Q: How does a helical minibinder grip a β-sheet surface made largely of small hydrophobic side chains, with polar groups scattered among them? That is the problem posed by this bacterial DUF503 domain-containing protein.

The target sequence is: MIIGVCRMELHLPDRHSLKEKRHAVKSLKDRLRHGFNVSVAEVEAHELWQTAVLAAACVGVDRAYVNGVLDQLLHAVGRERDLELVRSQMEFV

The 90-residue starting binder is: SKETEKRIAELRKEAFMVGVKALEAIDPKEKELGNKALEALIYIKFGGLAYLDKAKKNVEEIYKKTKNKKLKKLLEEMIELIEKVKKVAS

A model of the two together, with the target as the first chain:
């Protein structure tokens, strides 16, 4: 069993309240869960309306599969029009 | 302090490793339980201290639903380690 984990720092420049941020983050999490074989969670809450930190985890039988899922997830996040992927970190256990 | 931060990091790493063993003990057909465990691992690995309560909640939900005694013992150990982190951080 291989576990891959990925931490993502996001900038959401057009959000002007925590409510707008929460809606955007929830929508992104739902899309990632439906589009990829992952668990996704928000792992840091900032007072800033324009910052979110998400993490995704994937479990599989081999590293190539798990790496492929997380790479595709990161590319999808990078193509999001209403946010910027500022930093990402990927690890395997 | 740097000593406190090191202690917290060590306890979080230990909790994460026990959580991996717990995930391995969950029947792959029980996808809901596996997802809850994986989410708890995310919180333990990457979450701030406030997110440890969310990890504990997920672990407790698995504990209530499983009949696997090995898994229950691992989940109890996770809860103890999470509480130690909170105690050291307080």
């Amino acid at each position: 069993m291989i576990i891959g984990v990925c931490r993502m720092e996001l900038h959401l420049p057009d959000r002007h309240s925590l409510k707008e941020k929460r809606h955007a983050v929830k929508s992104l999490k739902d899309r990632l869960r439906h589009g990829f074989n992952v668990s996704v969670a928000e792992v840091e809450a900032h007072e800033l309306w324009q910052t979110a930190v998400l993490a995704a985890a994937c479990v599989g039988v081999d590293r190539a599969y798990v790496n492929g899922v997380l790479d595709q997830l990161l590319h999808a996040v990078g193509r999001e029009r209403d946010l910027e992927l500022v930093r990402s970190q990927m690890e395997f256990v | 302090s740097k000593e406190t931060e090191k202690r917290i990091a060590e306890l979080r790493k230990e909790a994460f490793m026990v959580g991996v063993k717990a995930l391995e003990a969950i029947d792959p057909k029980e996808k809901e339980l596996g997802n809850k465990a994986l989410e708890a691992l995310i919180y333990i690995k990457f979450g701030g201290l406030a997110y440890l309560d969310k990890a504990k909640k997920n672990v407790e939900e698995i504990y209530k639903k499983t009949k696997n005694k090995k898994l229950k013992k691992l989940l109890e150990e996770m809860i103890e380690l999470i509480e130690k982190v909170k105690k050291v951080a307080s």

A: It has to fit those side chains closely while leaving the polar groups with partners. All structures and binding outcomes here come from computer models of the interface, and none is measured.

Q: What is the expected effect of p.Asn35Tyr?

A: It is expected to enhance binding greatly, and this candidate becomes the working design. On binder helix 2, Asn35 only grazes target Ser39. Tyrosine lies against target Val38, hydrogen-bonds to Asn37 and makes a backbone hydrogen bond with Ser39. Its reach and mixed polar and aromatic character probably suit this junction of loop and strand.

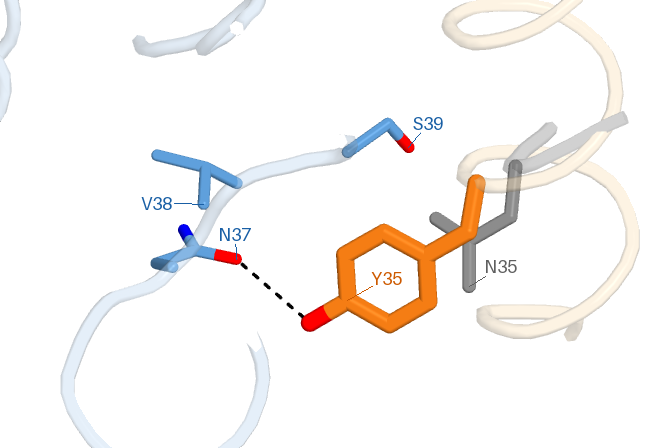
Position 35 in p.Asn35Tyr, with the old side chain gray, the new one orange, and target Asn37, Val38 and Ser39 blue. Throughout, dashed lines are the polar contacts of just the one model drawn; the text follows the consensus of the predictions, so the two can differ.

Q: Were the binder also to carry p.Tyr51Asp, how would it fare?

A: Likely better, so the substitution is kept. On helix 3, Tyr51 rests against target Val43 and Glu44, whereas aspartate meets Val43 and hydrogen-bonds to His46. Either the new bond or the removal of a bulky ring could account for the gain.

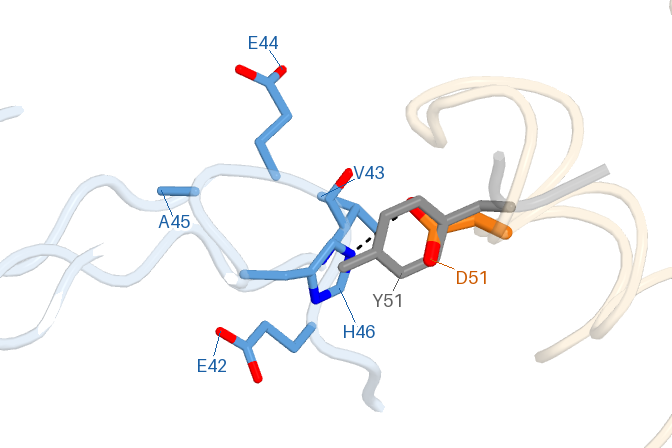
The p.Tyr51Asp substitution beside target Glu42 through His46.

Q: Verdict on p.Leu23Phe with p.Tyr35Ile?

A: Predicted to be strongly detrimental. On helix 1, Phe23 retains leucine's contacts with target Met1, Ile3 and Val59, but Ile35 loses tyrosine's hydrogen bonds and packing. That loss is a plausible cause, though the phenylalanine may contribute.

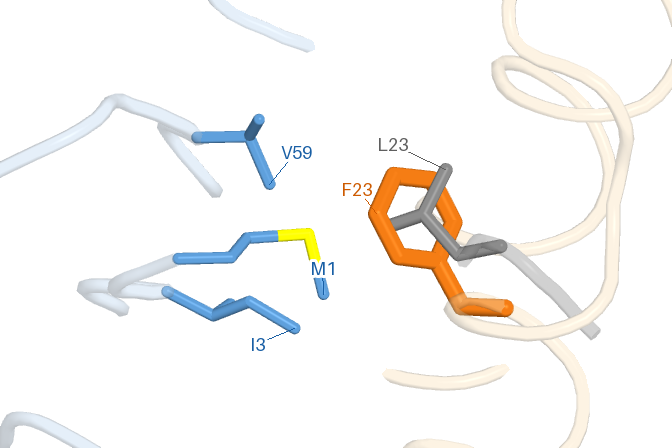
The p.Leu23Phe substitution against target Met1, Ile3 and Val59.

Q: Does p.Lys45Arg make a better or a worse binder?

A: Neither; the prediction stays comparable, and lysine remains. Both helix 2 side chains form a salt bridge with target Glu91. Arginine gives up contact with target Val5, apparently at little cost.

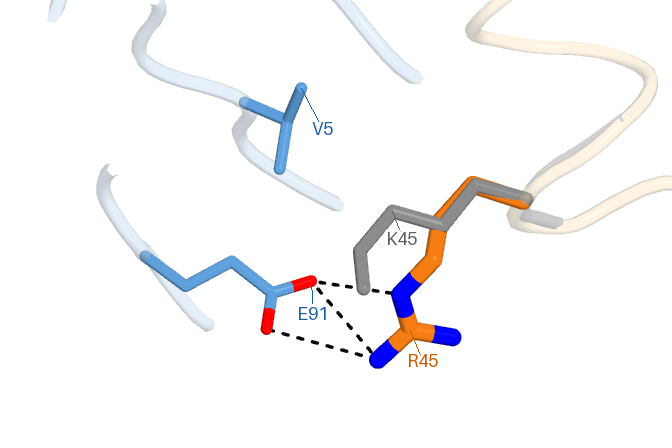
The p.Lys45Arg substitution near target Val5 and Glu91.

Q: Tell me whether p.Lys54Ser leaves binding better or worse.

A: Predicted binding looks about equal, so the working design stands. Lys54, on helix 3, only brushes target His46, and serine makes no lasting contact, suggesting there is little to lose.

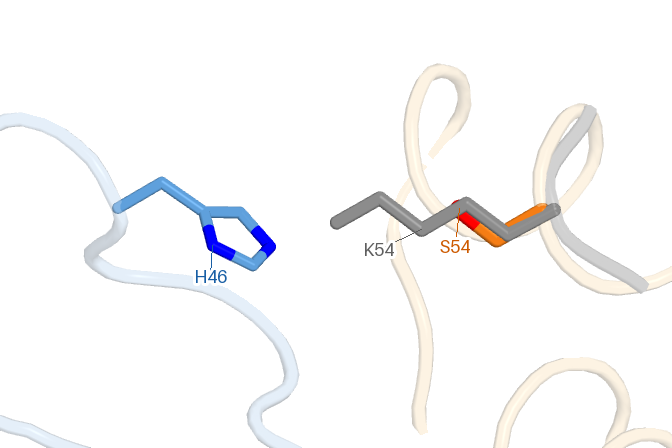
The p.Lys54Ser substitution and target His46.

Q: How does p.Leu23Tyr compare with the working design?

A: It probably underperforms. Tyrosine keeps target Met1 and Val59 but loses Ile3, while binder Tyr35 and Leu38 lose packing against target Val38 and Ala57, respectively. The larger ring may disturb how the neighbouring helix sits.

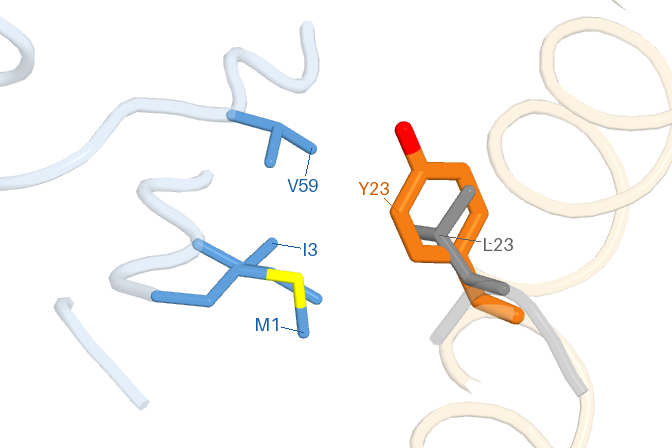
The p.Leu23Tyr substitution among target Met1, Ile3 and Val59.

Q: What should p.Ile42Ser do to binding?

A: It is expected to diminish it. From helix 2, Ile42 spans target Ser39, Val40 and Ala55 through Ala57. Small, polar serine only skims the surface, probably leaving this largely hydrophobic patch poorly covered. Binder Tyr35 also loses its backbone hydrogen bond.

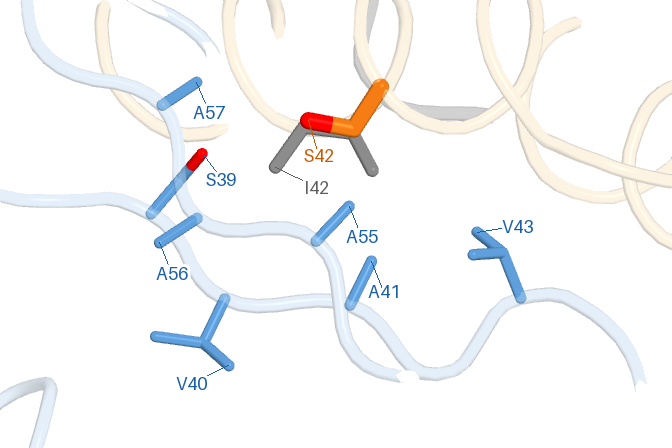
The p.Ile42Ser substitution over target Ser39, Val40 and Ala55 through Ala57.

Q: How would a candidate carrying p.Ile42Val and p.Gly47Trp fare?

A: Likely far worse than the working design. The shorter Val42 makes only glancing contacts, and Trp47 finds no stable partner where glycine lightly met target Val43. Replacing a loop glycine can also strain the backbone, but the two effects cannot be separated here.

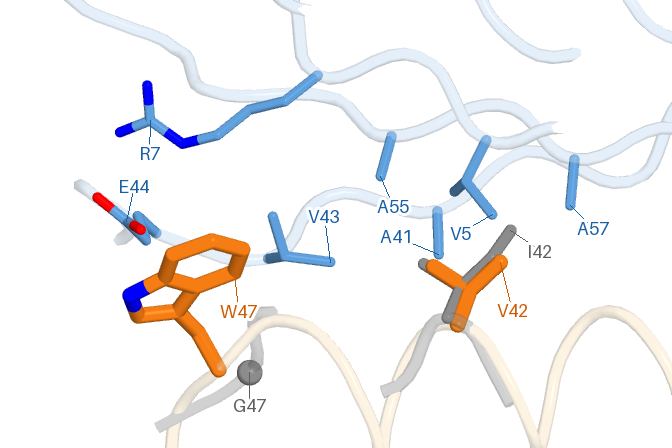
The p.Ile42Val and p.Gly47Trp substitutions near target Ala41, Val43, Ala55 and Ala57.

Q: And the verdict on p.Leu38Ala?

A: Detrimental, by prediction. Leu38, on helix 2, covers target Ser39, Ala57 and Cys58, a patch that alanine's methyl group seems too short to fill. Binder Leu23 also loses contact with target Val59.

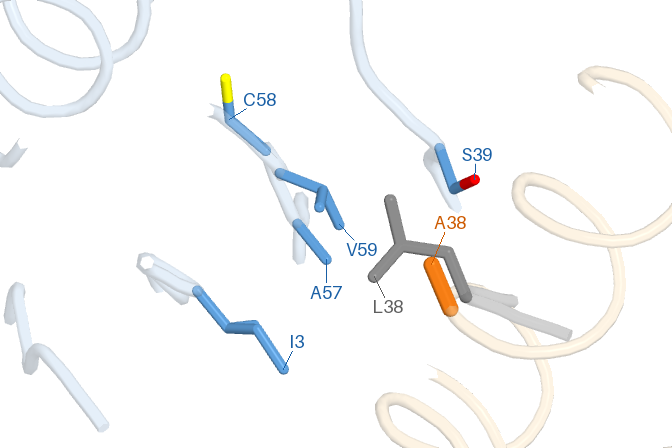
The p.Leu38Ala substitution facing target Ser39, Ala57 and Cys58.

Q: Is the binder better or worse with p.Leu23Trp?

A: A much worse binder, as modelled. Tryptophan still meets target Met1, Ile3 and Val59, but binder Glu24, Tyr35 and Leu38 each lose packing. As with tyrosine, bulk here seems to come at the neighbours' expense.

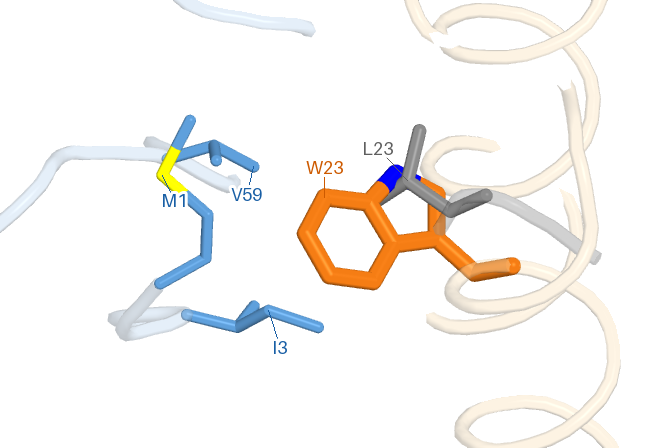
The p.Leu23Trp substitution beside target Met1, Ile3 and Val59.

Q: Where does p.Phe46Val leave binding?

A: About equal in the predictions, and phenylalanine stays. At the end of helix 2, Phe46 touches target Val5, Arg7, Val43 and Ala55, while valine keeps only Val43. The contacts do not explain why that loss is tolerated.

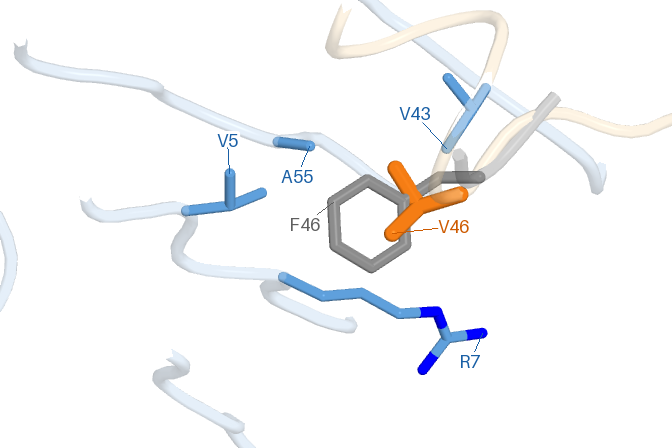
The p.Phe46Val substitution with target Val5, Arg7, Val43 and Ala55.

Q: Evaluate p.Ile42Met against the working design.

A: It probably falls short. Methionine keeps isoleucine's partners and adds target Ala41, although binder Leu23 loses target Val59. Isoleucine's stiffer, branched shape may matter more than extra reach.

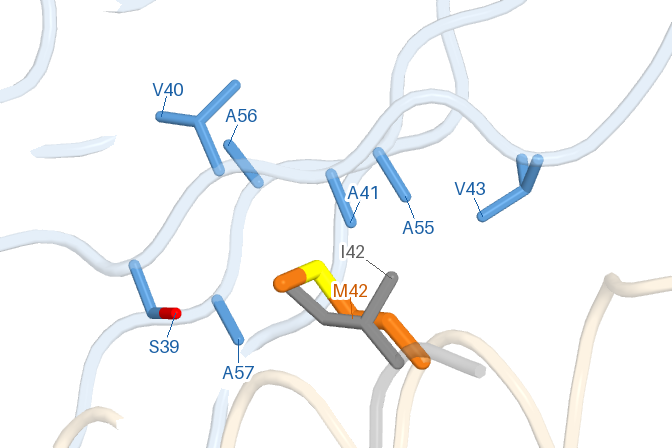
The p.Ile42Met substitution over target Ser39 through Ala41 and Ala55 through Ala57.

Q: What effect is expected from p.Glu39Val?

A: Weaker predicted binding. Both helix 2 side chains lie only loosely against target Ser39 through Ala41. However, binder Tyr35 trades its hydrogen bond to target Asn37 and packing on Val38 for contacts with Arg33 and Ser39, so the cost may be indirect.

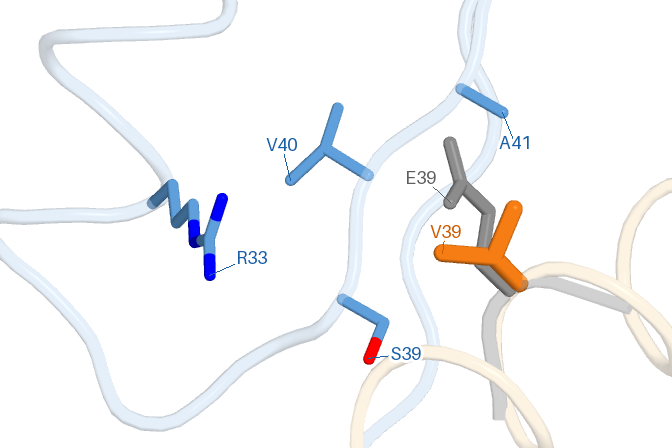
The p.Glu39Val substitution near target Arg33, Ser39, Val40 and Ala41.

Q: Were the binder to carry p.Leu23Val and p.Glu24Lys, how would it do?

A: Likely better, and both join Tyr35 and Asp51 in the working design. Val23 keeps target Ile3 and Val59 but releases Met1. Where Glu24 simply rested on target Met1, Lys24 hydrogen-bonds to its backbone and lies along both Met1 and Ile3. The smaller valine may make room for lysine, but neither substitution can be credited alone.

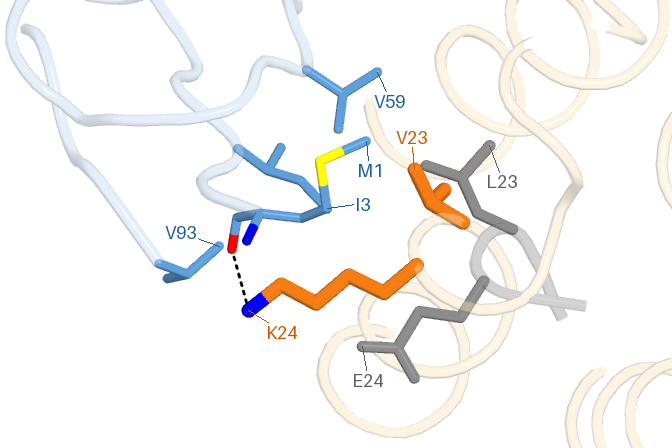
The p.Leu23Val and p.Glu24Lys substitutions with target Met1, Ile3, Val59 and Val93.

Q: Verdict on p.Leu38Ile?

A: Predicted to be severely detrimental. Leucine now contacts target Ala57, Cys58 and Val59, while isoleucine keeps only Val59, and binder Lys24 loses its hydrogen bond. Together with the alanine result, this suggests that the site needs leucine's shape as well as its hydrophobicity.

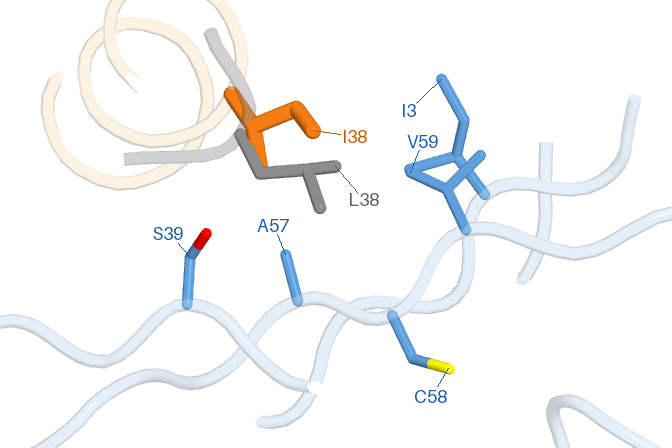
The p.Leu38Ile substitution facing target Ala57, Cys58 and Val59.

Q: Do p.Leu41Arg and p.Lys54Arg together make a better or a worse binder?

A: A far worse one, according to the predictions. Beforehand, Leu41 on helix 2 sits against target Ile3, and Lys54 scarcely reaches target His46. The candidate has no reliable bound structure, so its contacts cannot be read. A charge on the hydrophobic face is a plausible but unisolated cause.

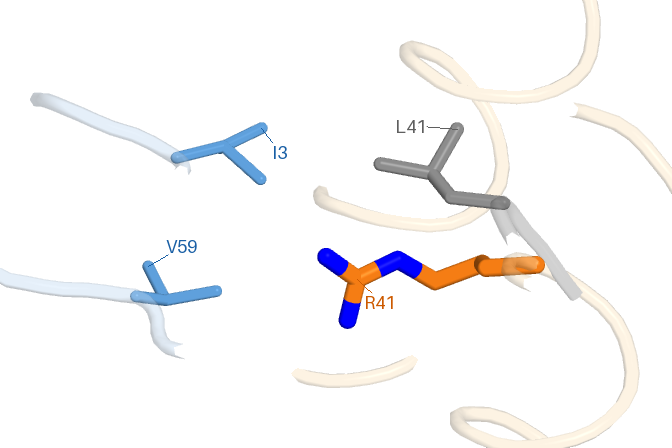
The p.Leu41Arg substitution with target Ile3 and Val59.

Q: Tell me whether p.Asp51Ala leaves binding better or worse.

A: Neither; computed binding looks about equal, and aspartate is retained. Alanine loses the hydrogen bond to target His46 and has no steady contact. The earlier gain at this position may therefore owe more to removing tyrosine than to forming that bond.

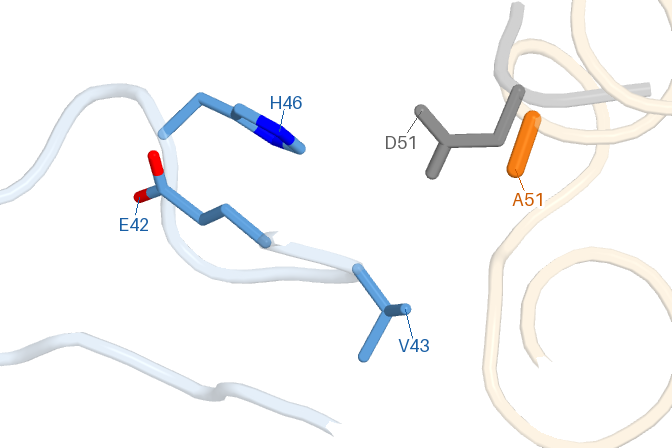
The p.Asp51Ala substitution near target Glu42, Val43 and His46.

Q: Which candidate ranks best overall?

A: The one combining p.Leu23Val, p.Glu24Lys, p.Asn35Tyr and p.Tyr51Asp. It is predicted to bind far better than the start, with a confidently modelled interface.

Its sequence is: SKETEKRIAELRKEAFMVGVKAVKAIDPKEKELGYKALEALIYIKFGGLADLDKAKKNVEEIYKKTKNKKLKKLLEEMIELIEKVKKVAS

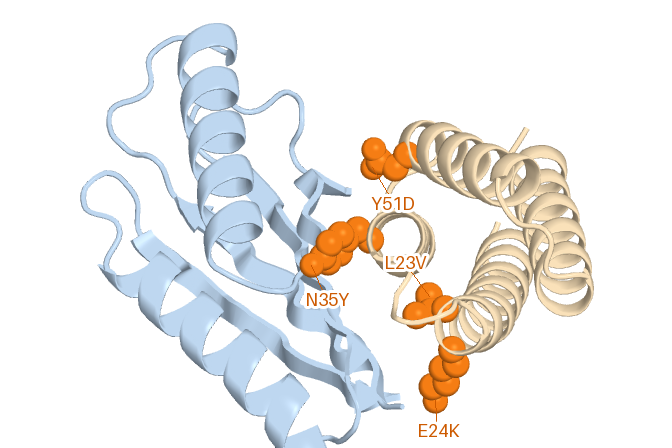
The final complex, with the target pale blue, the binder pale orange and the substituted side chains as orange spheres.

Q: What does this target want from a binder?

A: The predictions favor a closely fitted hydrophobic centre, with binder Leu38 and Ile42 over the target strand from Ala55 to Val59, and Leu41 against target Ile3. Beside it, they favor Tyr35 for packing and hydrogen bonding along target Asn37 to Ser39, perhaps supported by binder Glu39. Near the target's amino terminus, they prefer a compact aliphatic residue at 23 paired with Lys24.

They are more permissive at binder positions 45 (lysine or arginine), 46 (phenylalanine or valine) and 51 (aspartate or alanine). They argue against large aromatics at 23, against shrinking or reshaping 38 and 42 and, less certainly, against a charge at 41 or bulk at 47.